Antibody substitutions against a YfiR family protein from Methylococcales

Target sequence: MRLLSTFDRLKPRLIALILAIGLGLDTSAASTANSEQAITVAFLYNFLKFTEWPEGTITGDLMLCVTNSAVFGEELDAISGRLAQNKTVHIKHIELGENTRECQLLFLPREEKPVRVREWLKNTASTTTLTVSNMGEFLDMGGMIVLIDDNSRLQFEVNLERVKSSGLRLSAQLLKIARDVRGKQ

Starting antibody Fv, with each chain numbered sequentially: VH: EVQLVESGGGLVKPGGSLRLSCAASGFTFSSYWMSWVRQTPEKRLEWVATINNDGSEKYFPDSVQGRFTISRDNAKNSLYLQMNSLRAEDTAVYYCARVIMSVFTSFFASWGQGTTVTVSS VL: DIVMTQTPLSLSVTPGQPASISCKSSQSLFELLQIFPINWYLQKPGQSPQLLIYLAIFRKSGVPDRFSGSGSGTDFTLKISRVEAEDVGVYYCLQGLRSRSTFGGGTKVEIK

Co-folded model of the target and the binder:
């Protein structure tokens, strides 16, 4: 009891020291590993605000569709239920093969396999769905908007011909700040 | 875990110089923009310098422009602030900060513990 | 430069009661995309500042949901729905447009 009691006191102090060290590091250097995800979500929300869909194609609220490969954590919750163009934004998690017609915006994360991204793009080709991805090859695959990390600065590029071919219109304000706009006249 | 440890603070006379260092760990240092932010004795926070990931772009407020220089050594995971022609109003705790950058906005995601600079006669 | 004005300068709050902190910019912060470049920081006694809210509305991972951000244009608000003892410290807003960051003057929150 007497010697073991000394050991028992040592064990709690060691645990407390480890916890104190961990807490100290966490409080001063807390990670924002989700900040690219939050900036991405903010971009998606603003794309909903600055895109015009053809008359009669929105039958309710604005649907933001994300695939199950998207890693957003809680970031999507921040825009769920907010207004864009006087319509409520709703988040839908969607699987390949589901109907995409209700989606105003479909986000395809870089974590998706390219073959699956091509199938998503094929399935949305005849729809009025705005397609967005952070996969670098996305515009070459027939996507509409790609998010780019250029010199550690997050930006975006637009394929305007693809956007117009789907009957969508992007605001001039949005296009002015794009890093590149393919098919601009 | 992200760690930023500042050093090089001290007491210096007006007109003097100091060089601050920040040792970074727990992230890919060369992939991030970095900043120095200071806190005055009145507890005001002031941005003082930003440098991009490869050191090709540097930004300063008018209050320190021409007197302060920011640099980085990505091989050593280190950020530096060279402060020249120091004035009493430069007295502050100086923080090293990791920046999250986008085309339209930035913010200081992680902060060090700070190093104190005192400029007095 | 864009001036950020925080009010109030201090708050004394009974535990469990709400708190609201205002941050007002000297110019509209909507730069094209309407992404709100306001961030909120808490500096607890003896610590460095820590990020709570970024882009006006997003909570940093691990920040309790009793913290929320709102606002647009020139007027931004941080709300704490139920103040706890661990929430004491100085709160700062920050605008970060085009790498030229400016802070608000701070709001000290104390438990009464």
């Amino acid at each position: 009891m007497r010697l073991l009691s000394t050991f028992d006191r040592l064990k709690p102090r060691l645990i407390a020291l480890i916890l104190a060290i961990g807490l100290g590091l966490d409080t001063s250097a807390a990670s924002t590993a989700n900040s690219e995800q939050a900036i991405t979500v903010a971009f998606l929300y603003n794309f909903l605000k600055f895109t015009e869909w053809p008359e009669g194609t929105i039958t309710g609220d604005l649907m933001l569709c994300v695939t199950n490969s998207a890693v957003f954590g809680e970031e999507l919750d921040a825009i769920s239920g907010r207004l864009a163009q006087n319509k409520t934004v709703h988040i839908k998690h969607i699987e390949l093969g589901e109907n995409t017609r209700e989606c105003q915006l479909l986000f395809l994360p870089r974590e998706e396999k390219p073959v699956r991204v091509r199938e998503w793009l094929k399935n949305t080709a005849s729809t009025t769905t705005l397609t967005v991805s952070n996969m670098g090859e996305f515009l070459d695959m027939g996507g509409m908007i790609v998010l780019i990390d250029d010199n550690s600065r997050l930006q975006f590029e637009v394929n305007l011909e693809r956007v117009k071919s789907s009957g969508l219109r992007l605001s001039a304000q949005l296009l002015k700040i794009a890093r590149d706009v393919r098919g601009k006249q | 875990e992200v760690q930023l440890v500042e050093s090089g603070g001290g007491l210096v006379k007006p007109g003097g110089s100091l060089r601050l260092s920040c040792a970074a760990s727990g992230f890919t240092f060369s992939s991030y923009w970095m900043s120095w932010v200071r806190q005055t004795p009145e507890k005001r926070l002031e941005w003082v310098a930003t440098i991009n990931n490869d050191g090709s772009e540097k930004y300063f407020p008018d209050s320190v422009q021409g007197r302060f220089t920011i640099s980085r050594d990505n091989a050593k995971n280190s950020l530096y602030l060279q402060m020249n022609s120091l004035r009493a109003e430069d007295t502050a705790v100086y923080y090293c900060a990791r920046v999250i950058m986008s085309v339209f906005t930035s913010f200081f995601a992680s902060w060090g513990q700070g190093t104190t600079v005192t400029v007095s006669s | 430069d864009i001036v950020m004005t925080q009010t109030p300068l201090s708050l004394s709050v009974t535990p469990g009661q709400p708190a609201s902190i205002s941050c007002k910019s000297s110019q509209s912060l909507f730069e094209l995309l309407q992404i709100f470049p306001i961030n909120w920081y808490l500096q607890k006694p003896g610590q460095s500042p820590q990020l709570l809210i970024y882009l006006a509305i997003f909570r940093k991972s691990g920040v309790p949901d009793r913290f929320s951000g709102s606002g647009s244009g020139t007027d931004f608000t941080l709300k704490i729905s139920r103040v706890e003892a661990e929430d004491v410290g100085v709160y700062y807003c920050l605008q970060g447009l085009r790498s030229r960051s400016t802070f608000g003057g701070g709001t000290k929150v104390e438990i009464k």

All structures and binding effects here are computational predictions, with no experimental measurement behind them.

1. The first step puts alanine in place of heavy-chain Val103, glycine in place of light-chain Tyr54 and asparagine in place of light-chain Phe58. Val103 rests against target Phe43 and Gln155, Tyr54 against target Ala38, and Phe58 against a helical patch including target Val41, Ala42 and Ile79. The combination is predicted to be severely damaging, and no reliable complex emerges. Each substitution removes nonpolar surface, a plausible cause, though their shares cannot be separated.

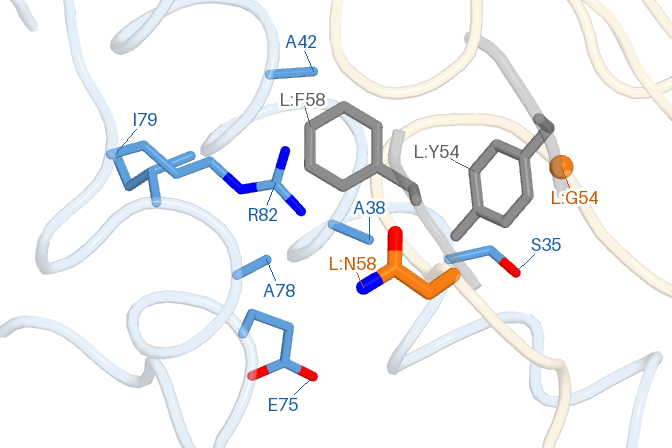
Light-chain Phe58 to asparagine and Tyr54 to glycine near target Ala38, Ala42 and Ile79, with old side chains gray, new ones orange and target residues blue. These views use one predicted model apiece and draw its polar contacts as dashes; some don't hold up in repeat predictions, and the text doesn't count them.

2. Valine goes in place of light-chain Phe58 alone, on that same hydrophobic patch. This variant is expected to be a much weaker binder, again without a dependable pose. Being nonpolar is evidently not enough: short, β-branched valine probably cannot reach across the surface the ring covers.

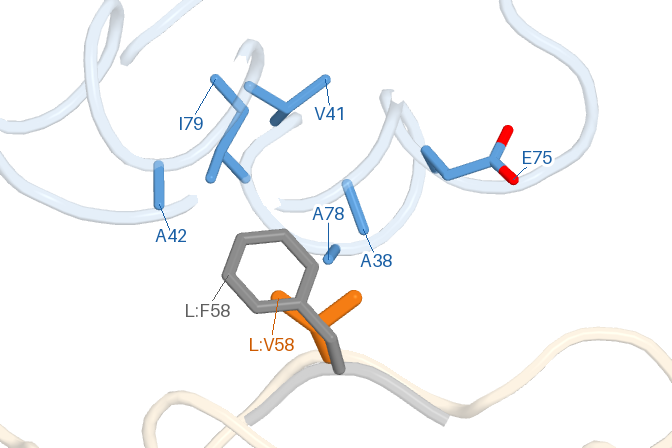
Light-chain Phe58 to valine, with target Val41, Ala42, Ala78 and Ile79.

3. Next come tyrosine in place of light-chain Ile35, which lies against target Phe43 and Asn46, and asparagine in place of light-chain Tyr54, beside target Ala38. The pair is predicted to be tolerated, without gain, so the parent sequence stands. Both new side chains only graze the target. The antibody shifts, and new contacts, including a hydrogen bond from heavy-chain Arg98 to target Thr32, may offset the lost packing.

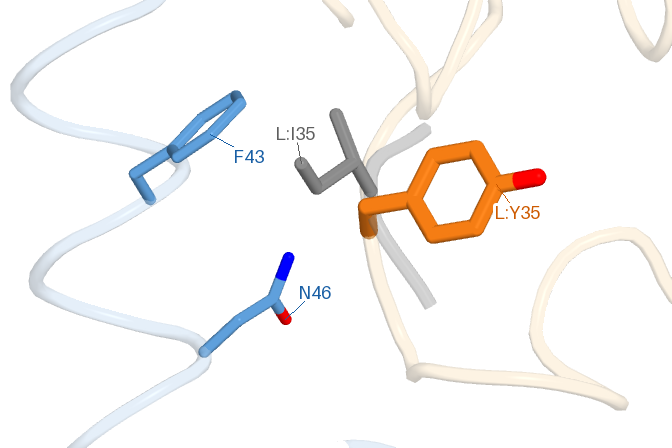
Light-chain Ile35 to tyrosine, with target Phe43 and Asn46.

4. With glutamine in place of light-chain Ile57, a CDR-L2 residue leaning on target Arg82, the antibody is expected to be a weaker binder. Glutamine does hydrogen-bond to Arg82, but the pose moves and heavy-chain Trp33 loses its bond to the backbone of target Ser152. Accommodating this long side chain may cost more elsewhere than it earns locally.

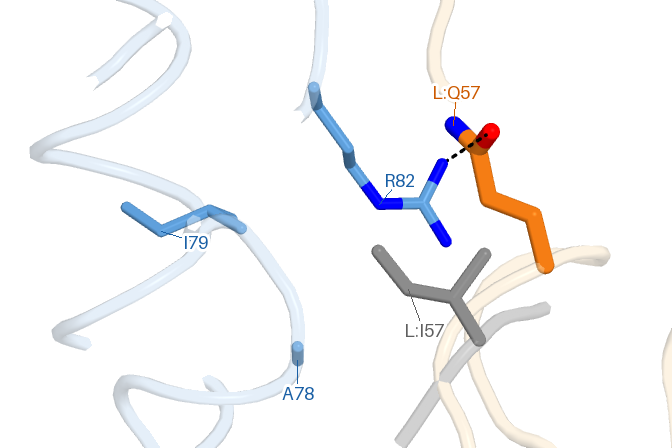
Light-chain Ile57 to glutamine, with target Ala78, Ile79 and Arg82.

5. This step places glutamine in place of light-chain Leu32, which only brushes target Phe50, Gln173 and Ile177, and phenylalanine in place of light-chain Lys60, which has no lasting contact. The result is predicted to be advantageous and becomes the parent sequence. Phe60 settles against target Ser35 and Ala38, while Gln32 stays peripheral. In the adjusted pose, light-chain Tyr54 bonds to the backbone of target Ala38. The added aromatic packing is a likely contributor, although neither substitution is tested alone.

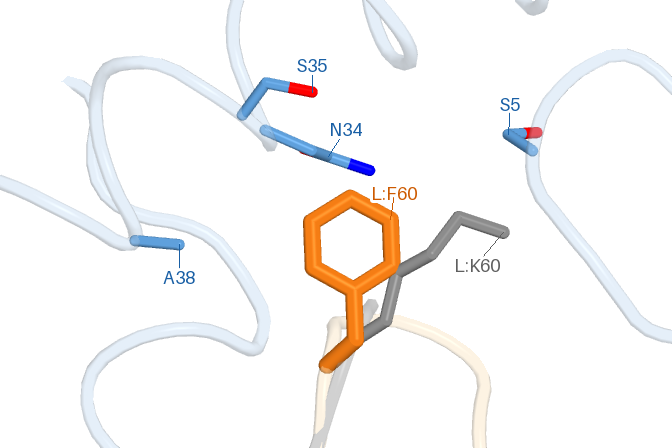
Light-chain Lys60 to phenylalanine near target Ser35 and Ala38, with the old binder superposed on the new pose.

6. Leucine goes in place of heavy-chain Ile100, arginine in place of heavy-chain Ser102 and isoleucine in place of light-chain Phe58. Ile100 contacts target Ser35 and Ile39; Ser102 sits among target Ile39, Phe43 and Leu154; Phe58 now covers target Ala42, Tyr45, Ala78 and Ile79. A far weaker binder is expected, with no trustworthy pose. Arginine may be too large and charged for that nonpolar niche, and isoleucine repeats the β-branching seen with valine at 58.

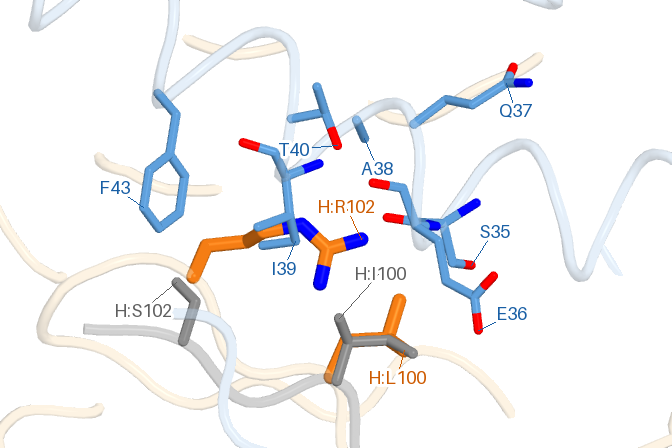
Heavy-chain Ser102 to arginine and Ile100 to leucine near target Ser35, Ile39 and Phe43, with the variant overlaid on the earlier pose.

7. Threonine in place of heavy-chain Ser102, in the same niche, accompanies glutamate in place of light-chain Ser61, which touches target Asn34. These are predicted to be tolerated but bring no improvement, and are not kept. Thr102 retains target Ile39 and Leu154 but loses Phe43, heavy-chain Ile100 loses its packing, and Glu61 hardly meets the target. An extra methyl group seems to fit at 102, with some rearrangement.

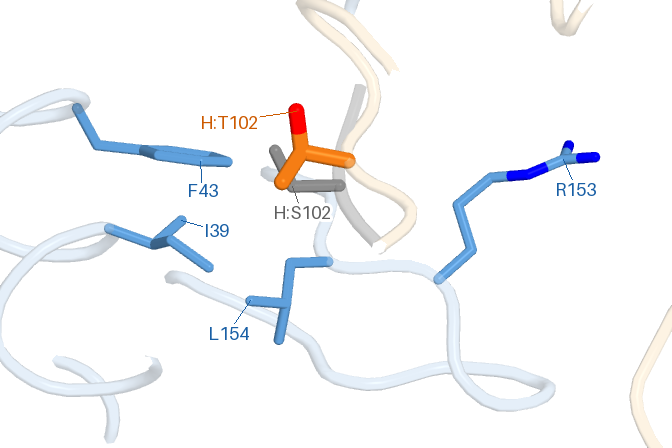
Heavy-chain Ser102 to threonine, with target Ile39, Phe43 and Leu154.

8. Here histidine goes in place of heavy-chain Tyr32, phenylalanine in place of heavy-chain Ser102 and tryptophan in place of light-chain Tyr54. Tyr32 is marginal to the interface, whereas Ser102 lies against target Ile39, Phe43 and Leu154, and Tyr54 against target Ala38. The set is predicted to be highly damaging, leaving no credible complex. Crowding at 102 or 54 is a reasonable guess, since both gain bulk where they already touch the target.

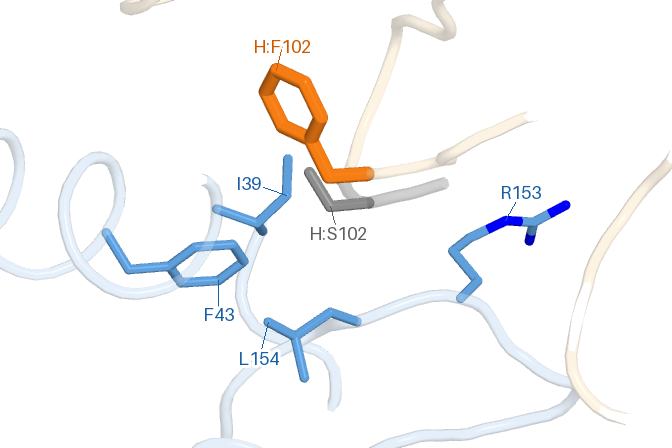
Heavy-chain Ser102 to phenylalanine near target Ile39, Phe43 and Leu154, with the variant overlaid on the earlier pose.

9. In CDR-H3, glutamate goes in place of heavy-chain Met101 and aspartate in place of heavy-chain Ala109. Met101 lies along target Arg153 and pairs its backbone with target Leu154; Ala109 just reaches target Ser35. The variant is expected to be a stronger binder and takes over as the parent sequence. Glu101 preserves both interactions and adds a salt bridge to Arg153, while Asp109 hydrogen-bonds to Ser35. Each carboxylate finds a suitable partner, so either or both may account for the gain.

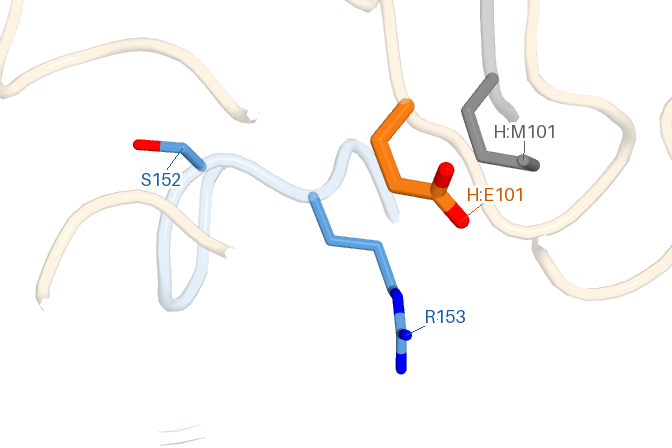
Heavy-chain Met101 to glutamate, with target Ser152 and Arg153.

10. The substitutions are phenylalanine in place of heavy-chain Tyr32, which skims target Ser152, aspartate in place of heavy-chain Ser102, in its hydrophobic niche, and valine in place of light-chain Leu33, which rests on target Ile177. Together they are predicted to be strongly damaging. Phe32 remains marginal, Val33 loses steady contact, and neighbouring CDR-L1 contacts disappear. Asp102 still meets target Ile39, Phe43 and Leu154, but a charge among these nonpolar groups is probably costly.

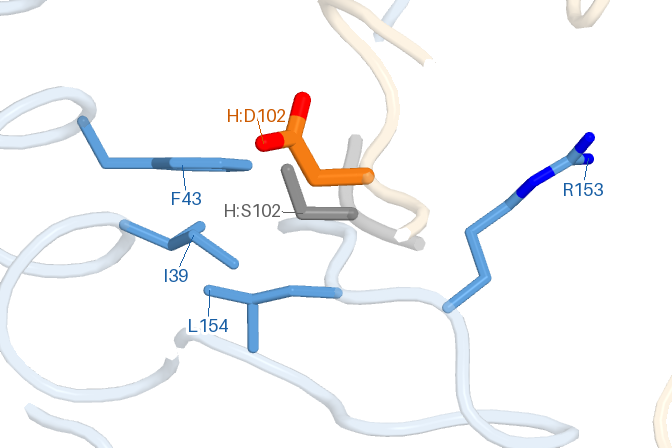
Heavy-chain Ser102 to aspartate near target Ile39, Phe43 and Leu154, with the old binder superposed on the new pose.

11. Tyrosine goes in place of heavy-chain Phe107, lightly touching target Ile39, and valine in place of light-chain Tyr54, the framework residue bonded to the backbone of target Ala38. A weaker binder is expected. Tyr107 adds little, Val54 falls out of contact, and CDR-H3 loses packing on target Ile39 and Phe43, despite a new salt bridge from light-chain Arg59 to target Glu74. Losing Tyr54 may matter, although its replacement in step 3 was tolerated in another context.

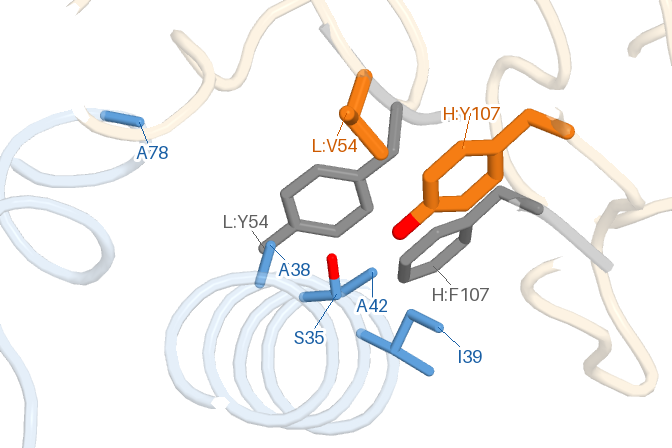
Light-chain Tyr54 to valine and heavy-chain Phe107 to tyrosine, with target Ser35, Ala38 and Ile39.

12. Serine goes in place of light-chain Ile57, which now contacts target Tyr45 and Arg82 and bonds to the latter through its backbone. The substitution is predicted to be advantageous and enters the parent sequence. Ser57 gives up the packing but keeps the backbone bond and adds another to Arg82. Glutamine also bonded there in step 4, on an earlier parent sequence, so the difference may be that small serine does so without moving the antibody.

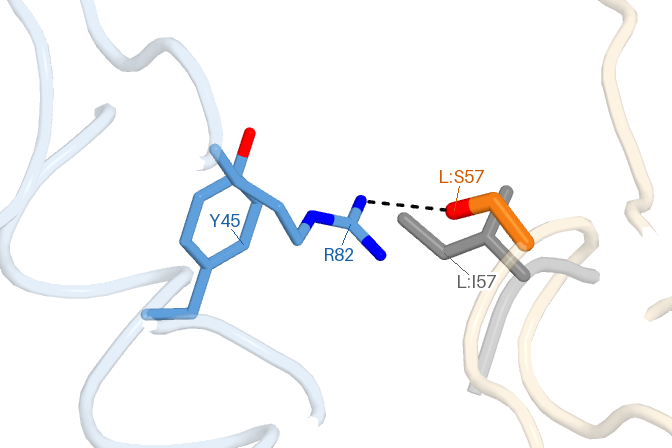
Light-chain Ile57 to serine, with target Tyr45 and Arg82.

13. This step combines proline in place of heavy-chain Arg98, loosely touching target Thr32 and Ser35, with glutamate in place of heavy-chain Asp109, bonded to target Ser35. The antibody is expected to be a much weaker binder. Pro98 makes no steady contact, yet Glu109 keeps the hydrogen bond, so the contacts hardly explain the drop. Proline may distort the base of CDR-H3.

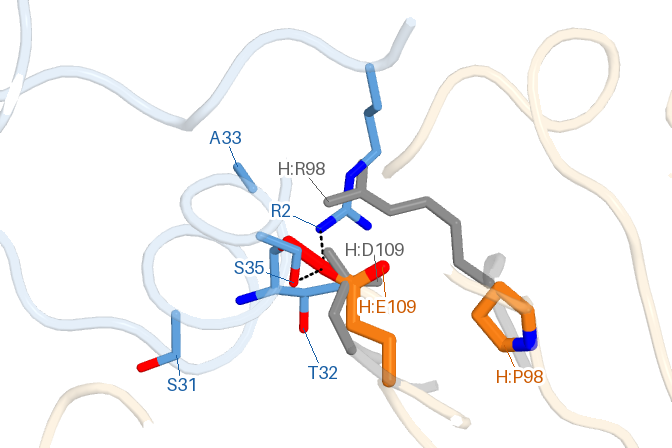
Heavy-chain Asp109 to glutamate and Arg98 to proline, with target Thr32 and Ser35.

14. Threonine goes in place of heavy-chain Val103, glutamate in place of light-chain Gln34 and leucine in place of light-chain Ile35. Val103 nestles against target Phe43, Gln155 and Phe156; Gln34 bonds through its backbone to target Lys49; Ile35 contacts target Asn46 and Phe50. The trio is predicted to be damaging. Thr103 gains a hydrogen bond to the backbone of target Leu154 and reaches target Ile177, but leaves the aromatic rings. Glu34 loses the Lys49 bond and Leu35 loses Phe50. Reduced hydrophobic packing probably outweighs the new bond.

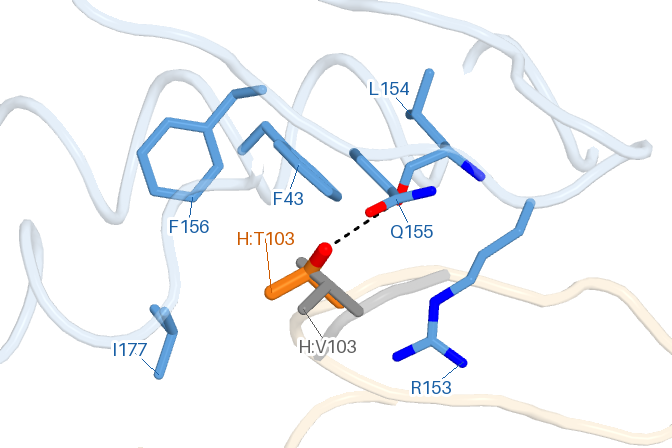
Heavy-chain Val103 to threonine, with target Phe43, Leu154, Phe156 and Ile177.

15. Leucine in place of heavy-chain Phe104 comes with glutamate in place of light-chain Gln34 and methionine in place of light-chain Phe58. Phe104 touches target Phe43, Asn46, Phe156 and Ile177; Gln34 bonds to target Lys49; Phe58 spans target Ala42, Tyr45, Ile79 and Arg82. This variant is expected to be a stronger binder and becomes the parent sequence. Leu104 sits on target Ala42 and Phe43, Glu34 has only glancing contacts, and Met58 covers target Val41, Ala42, Tyr45 and Ile79. Long, flexible methionine plausibly supplies the reach that valine and isoleucine lack, though credit cannot be assigned individually.

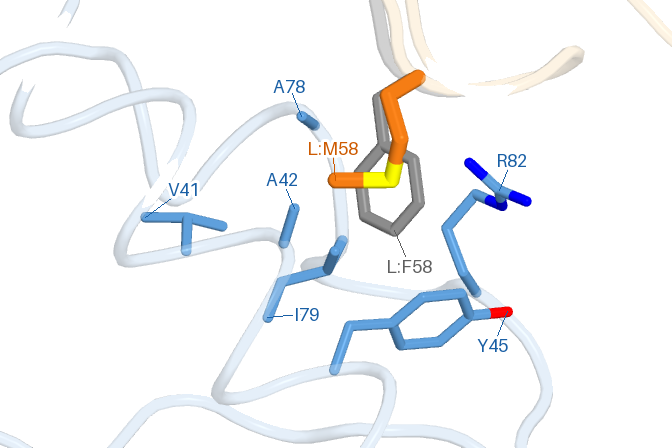
Light-chain Phe58 to methionine, with target Val41, Ala42, Tyr45 and Ile79.

16. Aspartate goes in place of heavy-chain Asn53, beside target Asn151 and Ser152; isoleucine in place of light-chain Leu33, against target Gln173, Leu174 and Ile177; and glutamine in place of the lightly engaged light-chain Glu34. The changes are predicted to be tolerated, and the parent sequence is retained. Asp53 hydrogen-bonds to target Ser152, Ile33 extends to target Phe50, and Gln34 stays peripheral. The extra contacts bring no evident benefit.

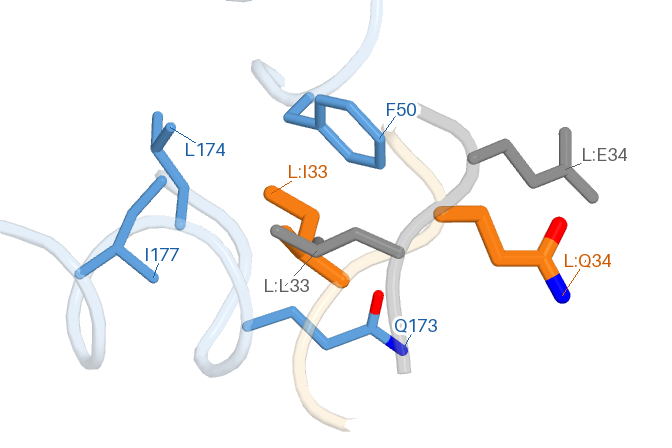
Light-chain Leu33 to isoleucine and Glu34 to glutamine, with target Phe50, Gln173, Leu174 and Ile177.

The best design is the one from step 15, expected to be a much stronger binder than the start, with a confidently modelled interface. It carries heavy-chain Glu101, Leu104 and Asp109, and light-chain Gln32, Glu34, Ser57, Met58 and Phe60.

Its sequence: VH: EVQLVESGGGLVKPGGSLRLSCAASGFTFSSYWMSWVRQTPEKRLEWVATINNDGSEKYFPDSVQGRFTISRDNAKNSLYLQMNSLRAEDTAVYYCARVIESVLTSFFDSWGQGTTVTVSS VL: DIVMTQTPLSLSVTPGQPASISCKSSQSLFEQLEIFPINWYLQKPGQSPQLLIYLASMRFSGVPDRFSGSGSGTDFTLKISRVEAEDVGVYYCLQGLRSRSTFGGGTKVEIK

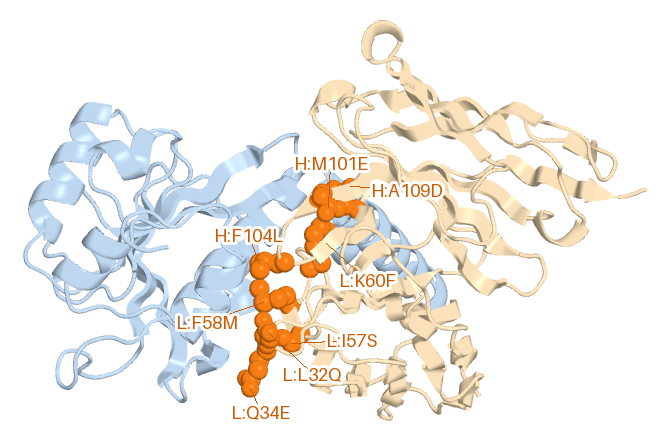
The final complex, with the target pale blue, the binder pale orange and side chains that differ from the start as orange spheres.

The predictions favor a CDR-H3 that pairs its backbone with target Leu154 through heavy-chain 101 and 103, with a small, uncharged residue at 102 and nonpolar ones at 100, 103 and 104 around target Ile39 and Phe43. Acidic side chains at heavy-chain 101 and 109 suit target Arg153 and Ser35, while heavy-chain Trp33 and Asn53 hold the neighbouring target loop.

On the light chain, they favor a long hydrophobic side chain at 58, a small polar one at 57 facing target Arg82, aromatics at 54 and 60 beside target Ala38, and leucine or isoleucine at 33 against target Ile177. They disfavor valine at light-chain 58 and glutamine at 57. With less certainty, because these came in combinations, they also disfavor bulk or charge at heavy-chain 102, proline at heavy-chain 98, and trading the hydrophobic packing of heavy-chain Val103 for a hydrogen bond.